Designing a nanobody against a bacterial aminotransferase domain

An asparagine near the end of the target's chain marks this site, just beyond a row of acidic side chains and beside a small hydrophobic patch. The target is a bacterial aminotransferase class I/classII large domain-containing protein, possibly just one domain of it. All structures and changes in binding described here are predictions, not measurements.

Target sequence: MTVGRQQLSALAERLGLSCLPSATNFVNIDVGDGERARQILQQLLERDIFVRMPSKPPGDRCIRVTIGHAEDHEILIDALAEILNGLPG

Starting nanobody: QVQLQESGGGLVQSGGSLRLSCAASRNTIILNYMGWYRQAPGNQRELVASIHISGKTEYVDSVKGRFTISRDIAENTVYLQMNSLNPEDTAVYYCKGEALINKQRQDYWGKGTQVTVSS

Co-folded model of the target and the binder:
Amino acid sequence: MTVGRQQLSALAERLGLSCLPSATNFVNIDVGDGERARQILQQLLERDIFVRMPSKPPGDRCIRVTIGHAEDHEILIDALAEILNGLPG
Amino acid sequence: QVQLQESGGGLVQSGGSLRLSCAASRNTIILNYMGWYRQAPGNQRELVASIHISGKTEYVDSVKGRFTISRDIAENTVYLQMNSLNPEDTAVYYCKGEALINKQRQDYWGKGTQVTVSS
Repeated sequence: MTVGRQQLSALAERLGLSCLPSATNFVNIDVGDGERARQILQQLLERDIFVRMPSKPPGDRCIRVTIGHAEDHEILIDALAEILNGLPG
Repeated sequence: QVQLQESGGGLVQSGGSLRLSCAASRNTIILNYMGWYRQAPGNQRELVASIHISGKTEYVDSVKGRFTISRDIAENTVYLQMNSLNPEDTAVYYCKGEALINKQRQDYWGKGTQVTVSS
């Protein structure tokens, strides 16, 4: 879990995003605001990538990703990069 | 849009080394791949090395073990370390960036930098 958490956090950083501190089996990736998080969540769902959105601040501007295998993280990072490129700001 | 600028080319003797750099302009477009291509006179442009945003790399067989591609996210820059150069490596080297936007691939190219390896 530690290696997978570190990989996922590093991948989010490569996209210009940051993560909330976590010792769990998931990582909260801060995407800036809740409307943006909802748009990202919906577009990930359209690609059969399932993430969650925490309800309480500051998690309500994050997407919550379960730590998985490296291959799963690579699929996620490509989809995230594409979605971010298509969103304003 | 995304502007790519190569540097580090030049003249070097066989067996020598060069380090190429390619800086991507400050922009909001995330590049899934960055890479280096080369074109010698009379030849088609060919892939030399590429690096995915995840850090995965790919090399053409003729440069494996001699060239190393790397990426510095903070500097928005990709590098090609070229060791054990030989005259067959002489070419114009182009930086390429690739992005997906709305399910369409967008390609960005630098203007190229000359590498000449003398015997």

Numbering is sequential along each chain, rather than following an antibody scheme. That asparagine is the target's Asn85, and the acidic row is Glu74, Asp78 and Glu82. Every change is made in the nanobody, and each round builds on and is compared with the running best, initially the starting design.

Problem 1. What do I53S and G55Q do together in CDR2?

Solution. Computed binding goes down, and both are discarded. Ile53 lies against target Arg14 and Ile77, with its backbone hydrogen-bonded to Arg14, while Gly55 only grazes Arg14. The variant cannot be placed reliably, so lost hydrophobic contact and lost glycine flexibility are only possible explanations.

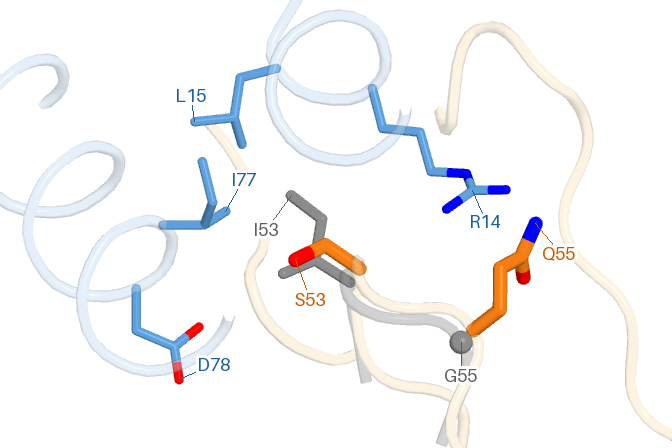
I53S and G55Q near target Arg14, Leu15, Ile77 and Asp78, with old side chains gray, new ones orange and target residues blue. Throughout, dashed lines are the polar contacts of just the one model drawn; the text follows the consensus of the predictions, so the two can differ.

Problem 2. How does the design respond to N32Q in CDR1 with L100R in CDR3?

Solution. Predicted binding is improved, making this the running best. Gln32 keeps asparagine's hydrogen bond to target Asp78, adds one to its backbone and reaches Ala81. Arg100 retains leucine's contact with target Glu82 and backbone hydrogen bond to Asn85, and adds a salt bridge to Glu82. Longer reach and complementary charge may both help.

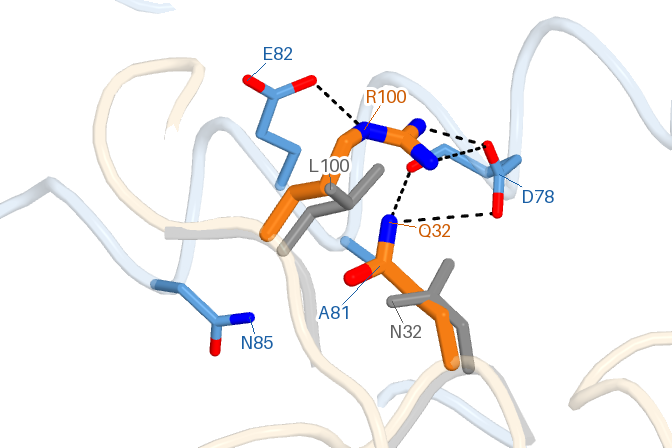
N32Q and L100R with target Asp78, Ala81, Glu82 and Asn85.

Problem 3. What follows from H52R in CDR2?

Solution. Predicted binding is essentially unchanged, so histidine stays. His52 rests on target Asp78 and hydrogen-bonds to it, whereas arginine finds no lasting partner. The nanobody's Lys56 also stops leaning on target Glu74. The contacts do not explain why these losses cost so little.

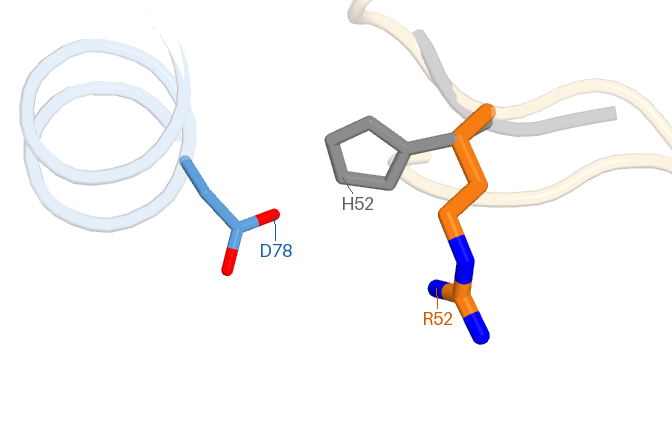
H52R beside target Asp78.

Problem 4. What happens with Q32S and R100I?

Solution. Computed binding goes down sharply, and neither is kept. The short serine loses glutamine's hydrogen bonds and only brushes target Asp78 and Ala81. Ile100 still meets Glu82 and Asn85 but cannot form a salt bridge, and neighboring Ile101 leaves Asn85. Either change could be responsible.

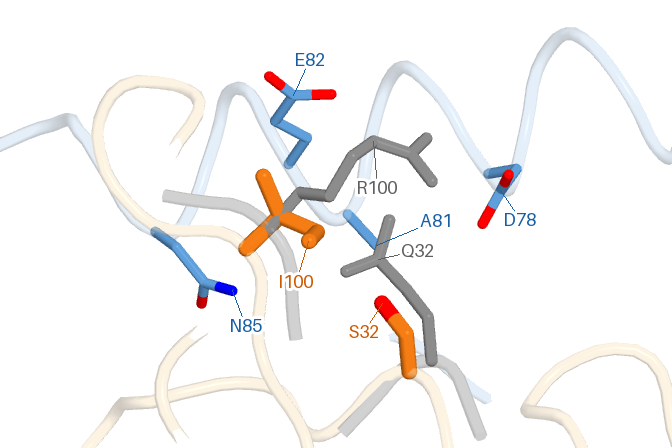
Q32S and R100I with target Asp78, Ala81, Glu82 and Asn85.

Problem 5. How does I30R fare in CDR1?

Solution. It is expected to reduce affinity and is dropped. Ile30 sits on the target's hydrophobic patch of Leu15, Ala81 and Leu84. Arginine keeps the latter two contacts and the backbone hydrogen bond to Asn85, but trades packing against Leu15 for a hydrogen bond to its backbone. The nanobody's Gln32 also loses a hydrogen bond to Asp78. A charged group probably suits this greasy surface poorly.

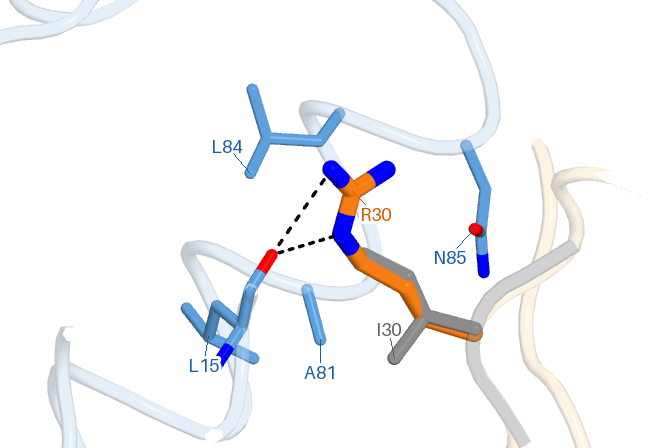
I30R against target Leu15, Ala81, Leu84 and Asn85.

Problem 6. And I30L at the same position?

Solution. Computed binding holds steady, and Ile30 remains. Leucine reproduces the contacts with target Leu15, Ala81, Leu84 and Asn85, suggesting that hydrophobic character matters more here than branching.

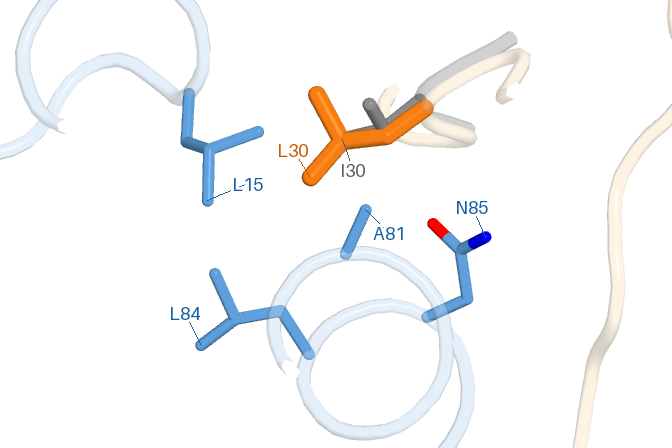
I30L against target Leu15, Ala81, Leu84 and Asn85.

Problem 7. What is the effect of R100K with I101R in CDR3?

Solution. Predicted binding is about the same, so neither is adopted. Lys100 loses the salt bridge but keeps a positive side chain against target Glu82. Arg101 rests on target Asn85 as isoleucine does and adds a hydrogen bond to its backbone, while the nanobody's Ile29 also reaches Asn85. Gains may offset the loss.

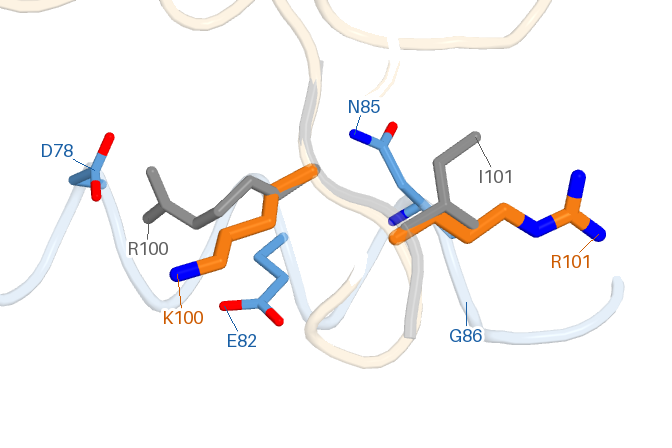
R100K and I101R near target Asp78, Glu82, Asn85 and Gly86.

Problem 8. What comes of Q32W in CDR1 with K103Y in CDR3?

Solution. Predicted binding is greatly reduced, and both are set aside. Tyr103 keeps lysine's backbone hydrogen bond to target Glu82 and gains packing and a hydrogen bond with Arg47. Trp32, however, loses glutamine's hold on Asp78 and Ala81, and the nanobody's His52 no longer rests on Asp78. The bulky tryptophan is the likelier cause, though it is not tested alone.

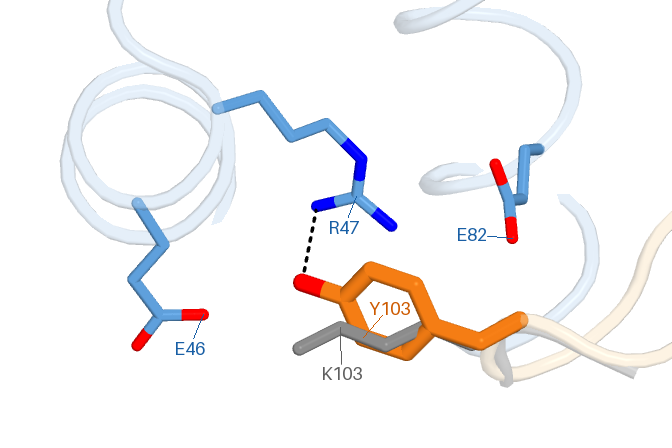
K103Y with target Glu46, Arg47 and Glu82.

Problem 9. What does R100E do?

Solution. Computed binding goes down, so arginine stays. Glutamate preserves the packing on target Glu82 and the backbone hydrogen bond to Asn85, but replaces the salt bridge with two neighboring negative charges. Repulsion is the likely reason.

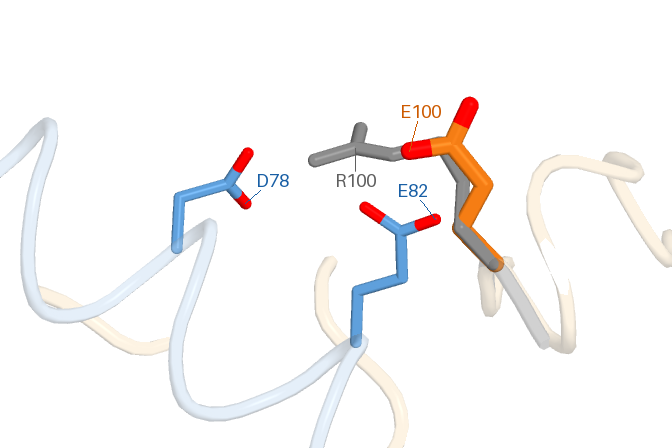
R100E near target Asp78 and Glu82.

Problem 10. How do K56R in CDR2 and N102D in CDR3 fare?

Solution. They leave predicted binding about level and are not retained. Arg56 keeps lysine's salt bridge to target Glu74, without the packing. Asp102, like asparagine, only skims target Glu82 and Gly86, so little changes at the interface.

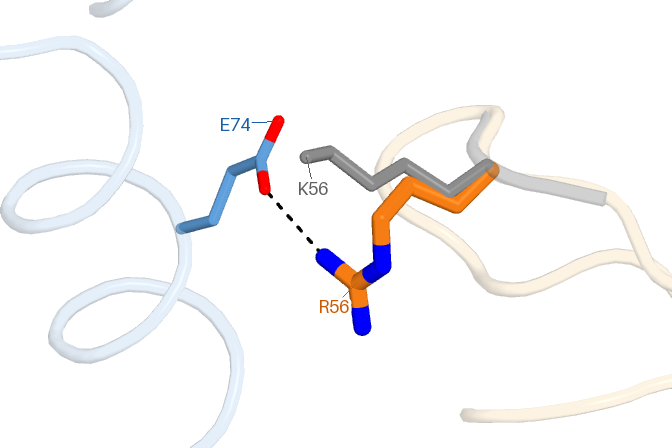
K56R beside target Glu74.

Problem 11. What happens with T28K in CDR1?

Solution. This change is expected to enhance affinity and joins the running best. Thr28 has no lasting target contact, lysine only brushes Asn85 and Gly89, and the nanobody's Lys56 slips off Glu74. These contacts do not explain the gain, although longer-range attraction to the acidic site might.

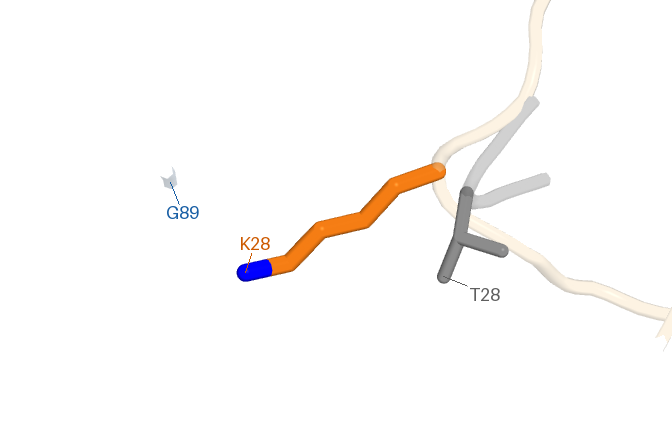
T28K near target Gly89.

Problem 12. What does H52R do with Lys28 present?

Solution. Again, predicted binding is effectively unchanged, and His52 stays. Arginine gives up histidine's contacts with target Asp78, while the nanobody's Lys28 hydrogen-bonds to the backbone of Asn85 and Ile29 settles against that residue. The His52 contacts appear dispensable.

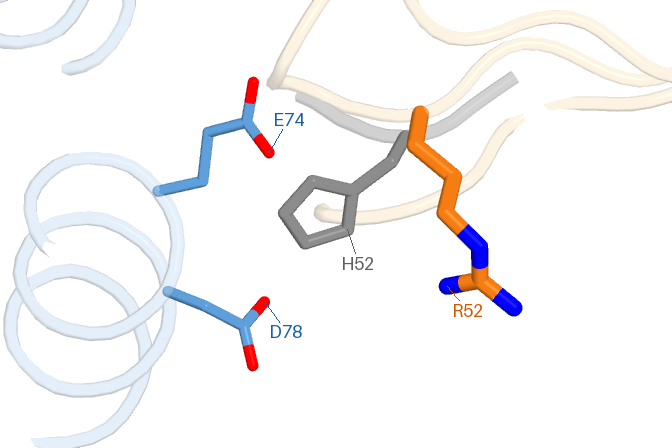
H52R near target Glu74 and Asp78.

Problem 13. What results from K56P with R105E in CDR3?

Solution. Computed binding hardly moves, and the pair is not kept. Pro56 rests on target Glu74, which Lys56 no longer steadily contacts. Position 105 has no stable partner either way. The nanobody's Lys28 gains hydrogen bonds to the backbones of target Leu84 and Asn85, without evident net benefit.

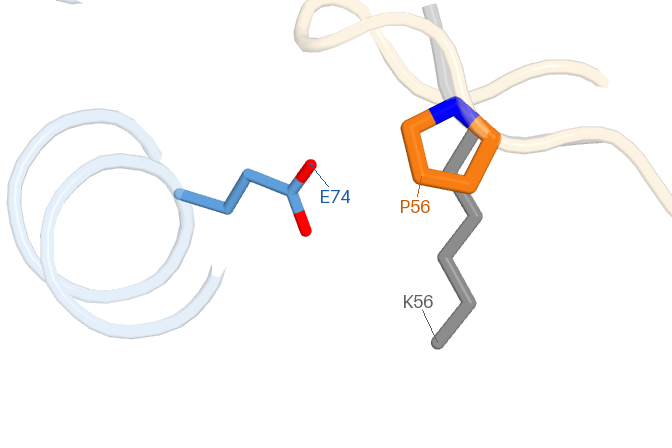
K56P beside target Glu74.

Problem 14. How does the design respond to R100P?

Solution. Predicted binding is much reduced, so Arg100 remains. Proline keeps the packing on target Glu82 and the backbone hydrogen bond to Asn85, but loses the salt bridge. In CDR2, His52 loses packing on Asp78 and Ser54 on Glu74, although Lys56 regains its salt bridge. The drop is larger than with glutamate, so proline's rigid ring may also distort the loop.

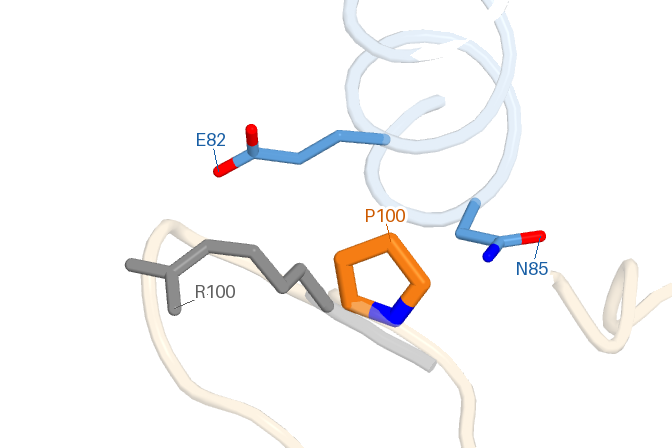
R100P with target Glu82 and Asn85.

Problem 15. What about K56P with N102R?

Solution. Computed binding goes up, and both enter the running best. Pro56 again supplies the contact with target Glu74 that lysine lacks. Where Asn102 only skims the surface, arginine lies against target Gly86 and hydrogen-bonds to its backbone. Round 13 points toward Arg102 as the main contributor, but neither change is tested alone.

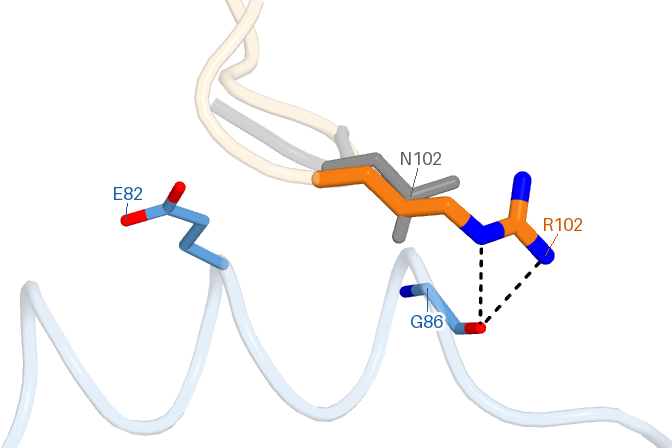
N102R near target Glu82 and Gly86.

Problem 16. What do I53W and I101N do together?

Solution. Computed binding goes down steeply, and both are discarded. In the running best, Ile53 nestles against target Arg14 and Leu15, and Ile101 against Asn85. No trustworthy arrangement emerges for the variant, so crowding by tryptophan and lost packing at 101 remain guesses.

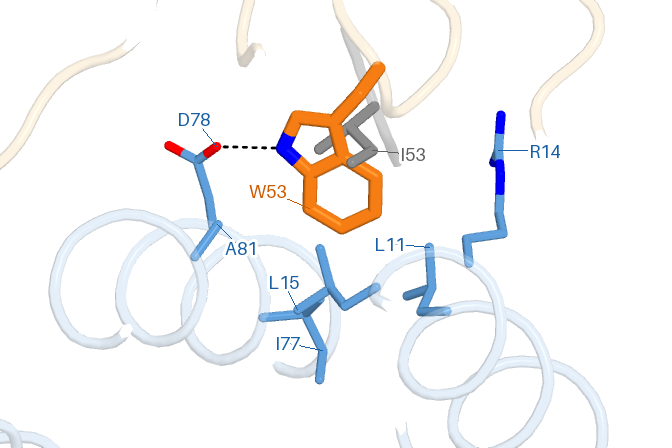
I53W among target Leu11, Arg14, Leu15, Ile77, Asp78 and Ala81.

The overall best comes from round 15 and carries T28K, N32Q, K56P, L100R and N102R. Its predicted binding is greatly improved over the start, and its interface is modelled with confidence.

Final nanobody: QVQLQESGGGLVQSGGSLRLSCAASRNKIILQYMGWYRQAPGNQRELVASIHISGPTEYVDSVKGRFTISRDIAENTVYLQMNSLNPEDTAVYYCKGEARIRKQRQDYWGKGTQVTVSS

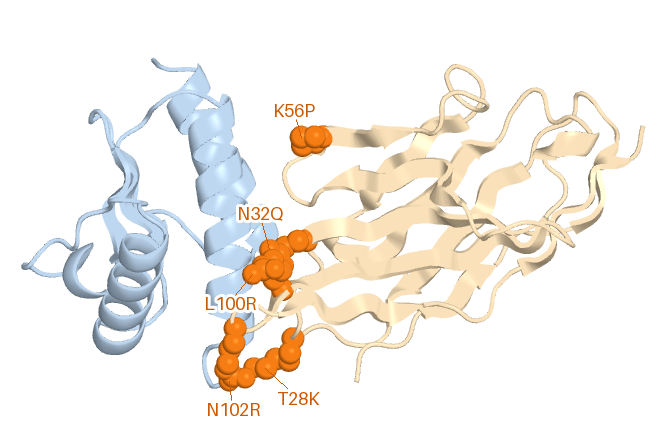
The final complex, with the target pale blue, the nanobody pale orange and side chains that differ from the start as orange spheres.

The predictions favor isoleucine or leucine at nanobody position 30 for the target's hydrophobic patch, glutamine at 32 to reach Asp78, and a positive side chain at 100 facing Glu82. Lysine at 28 helps, and arginine at 102 probably does too, alongside proline at 56. Isoleucine is the safest choice at 53, beside target Arg14, while 52 tolerates either histidine or arginine. The predictions argue against arginine at 30 and glutamate or proline at 100. Less certainly, since these come only in pairs of changes, they also discourage serine or tryptophan at 32 and 53.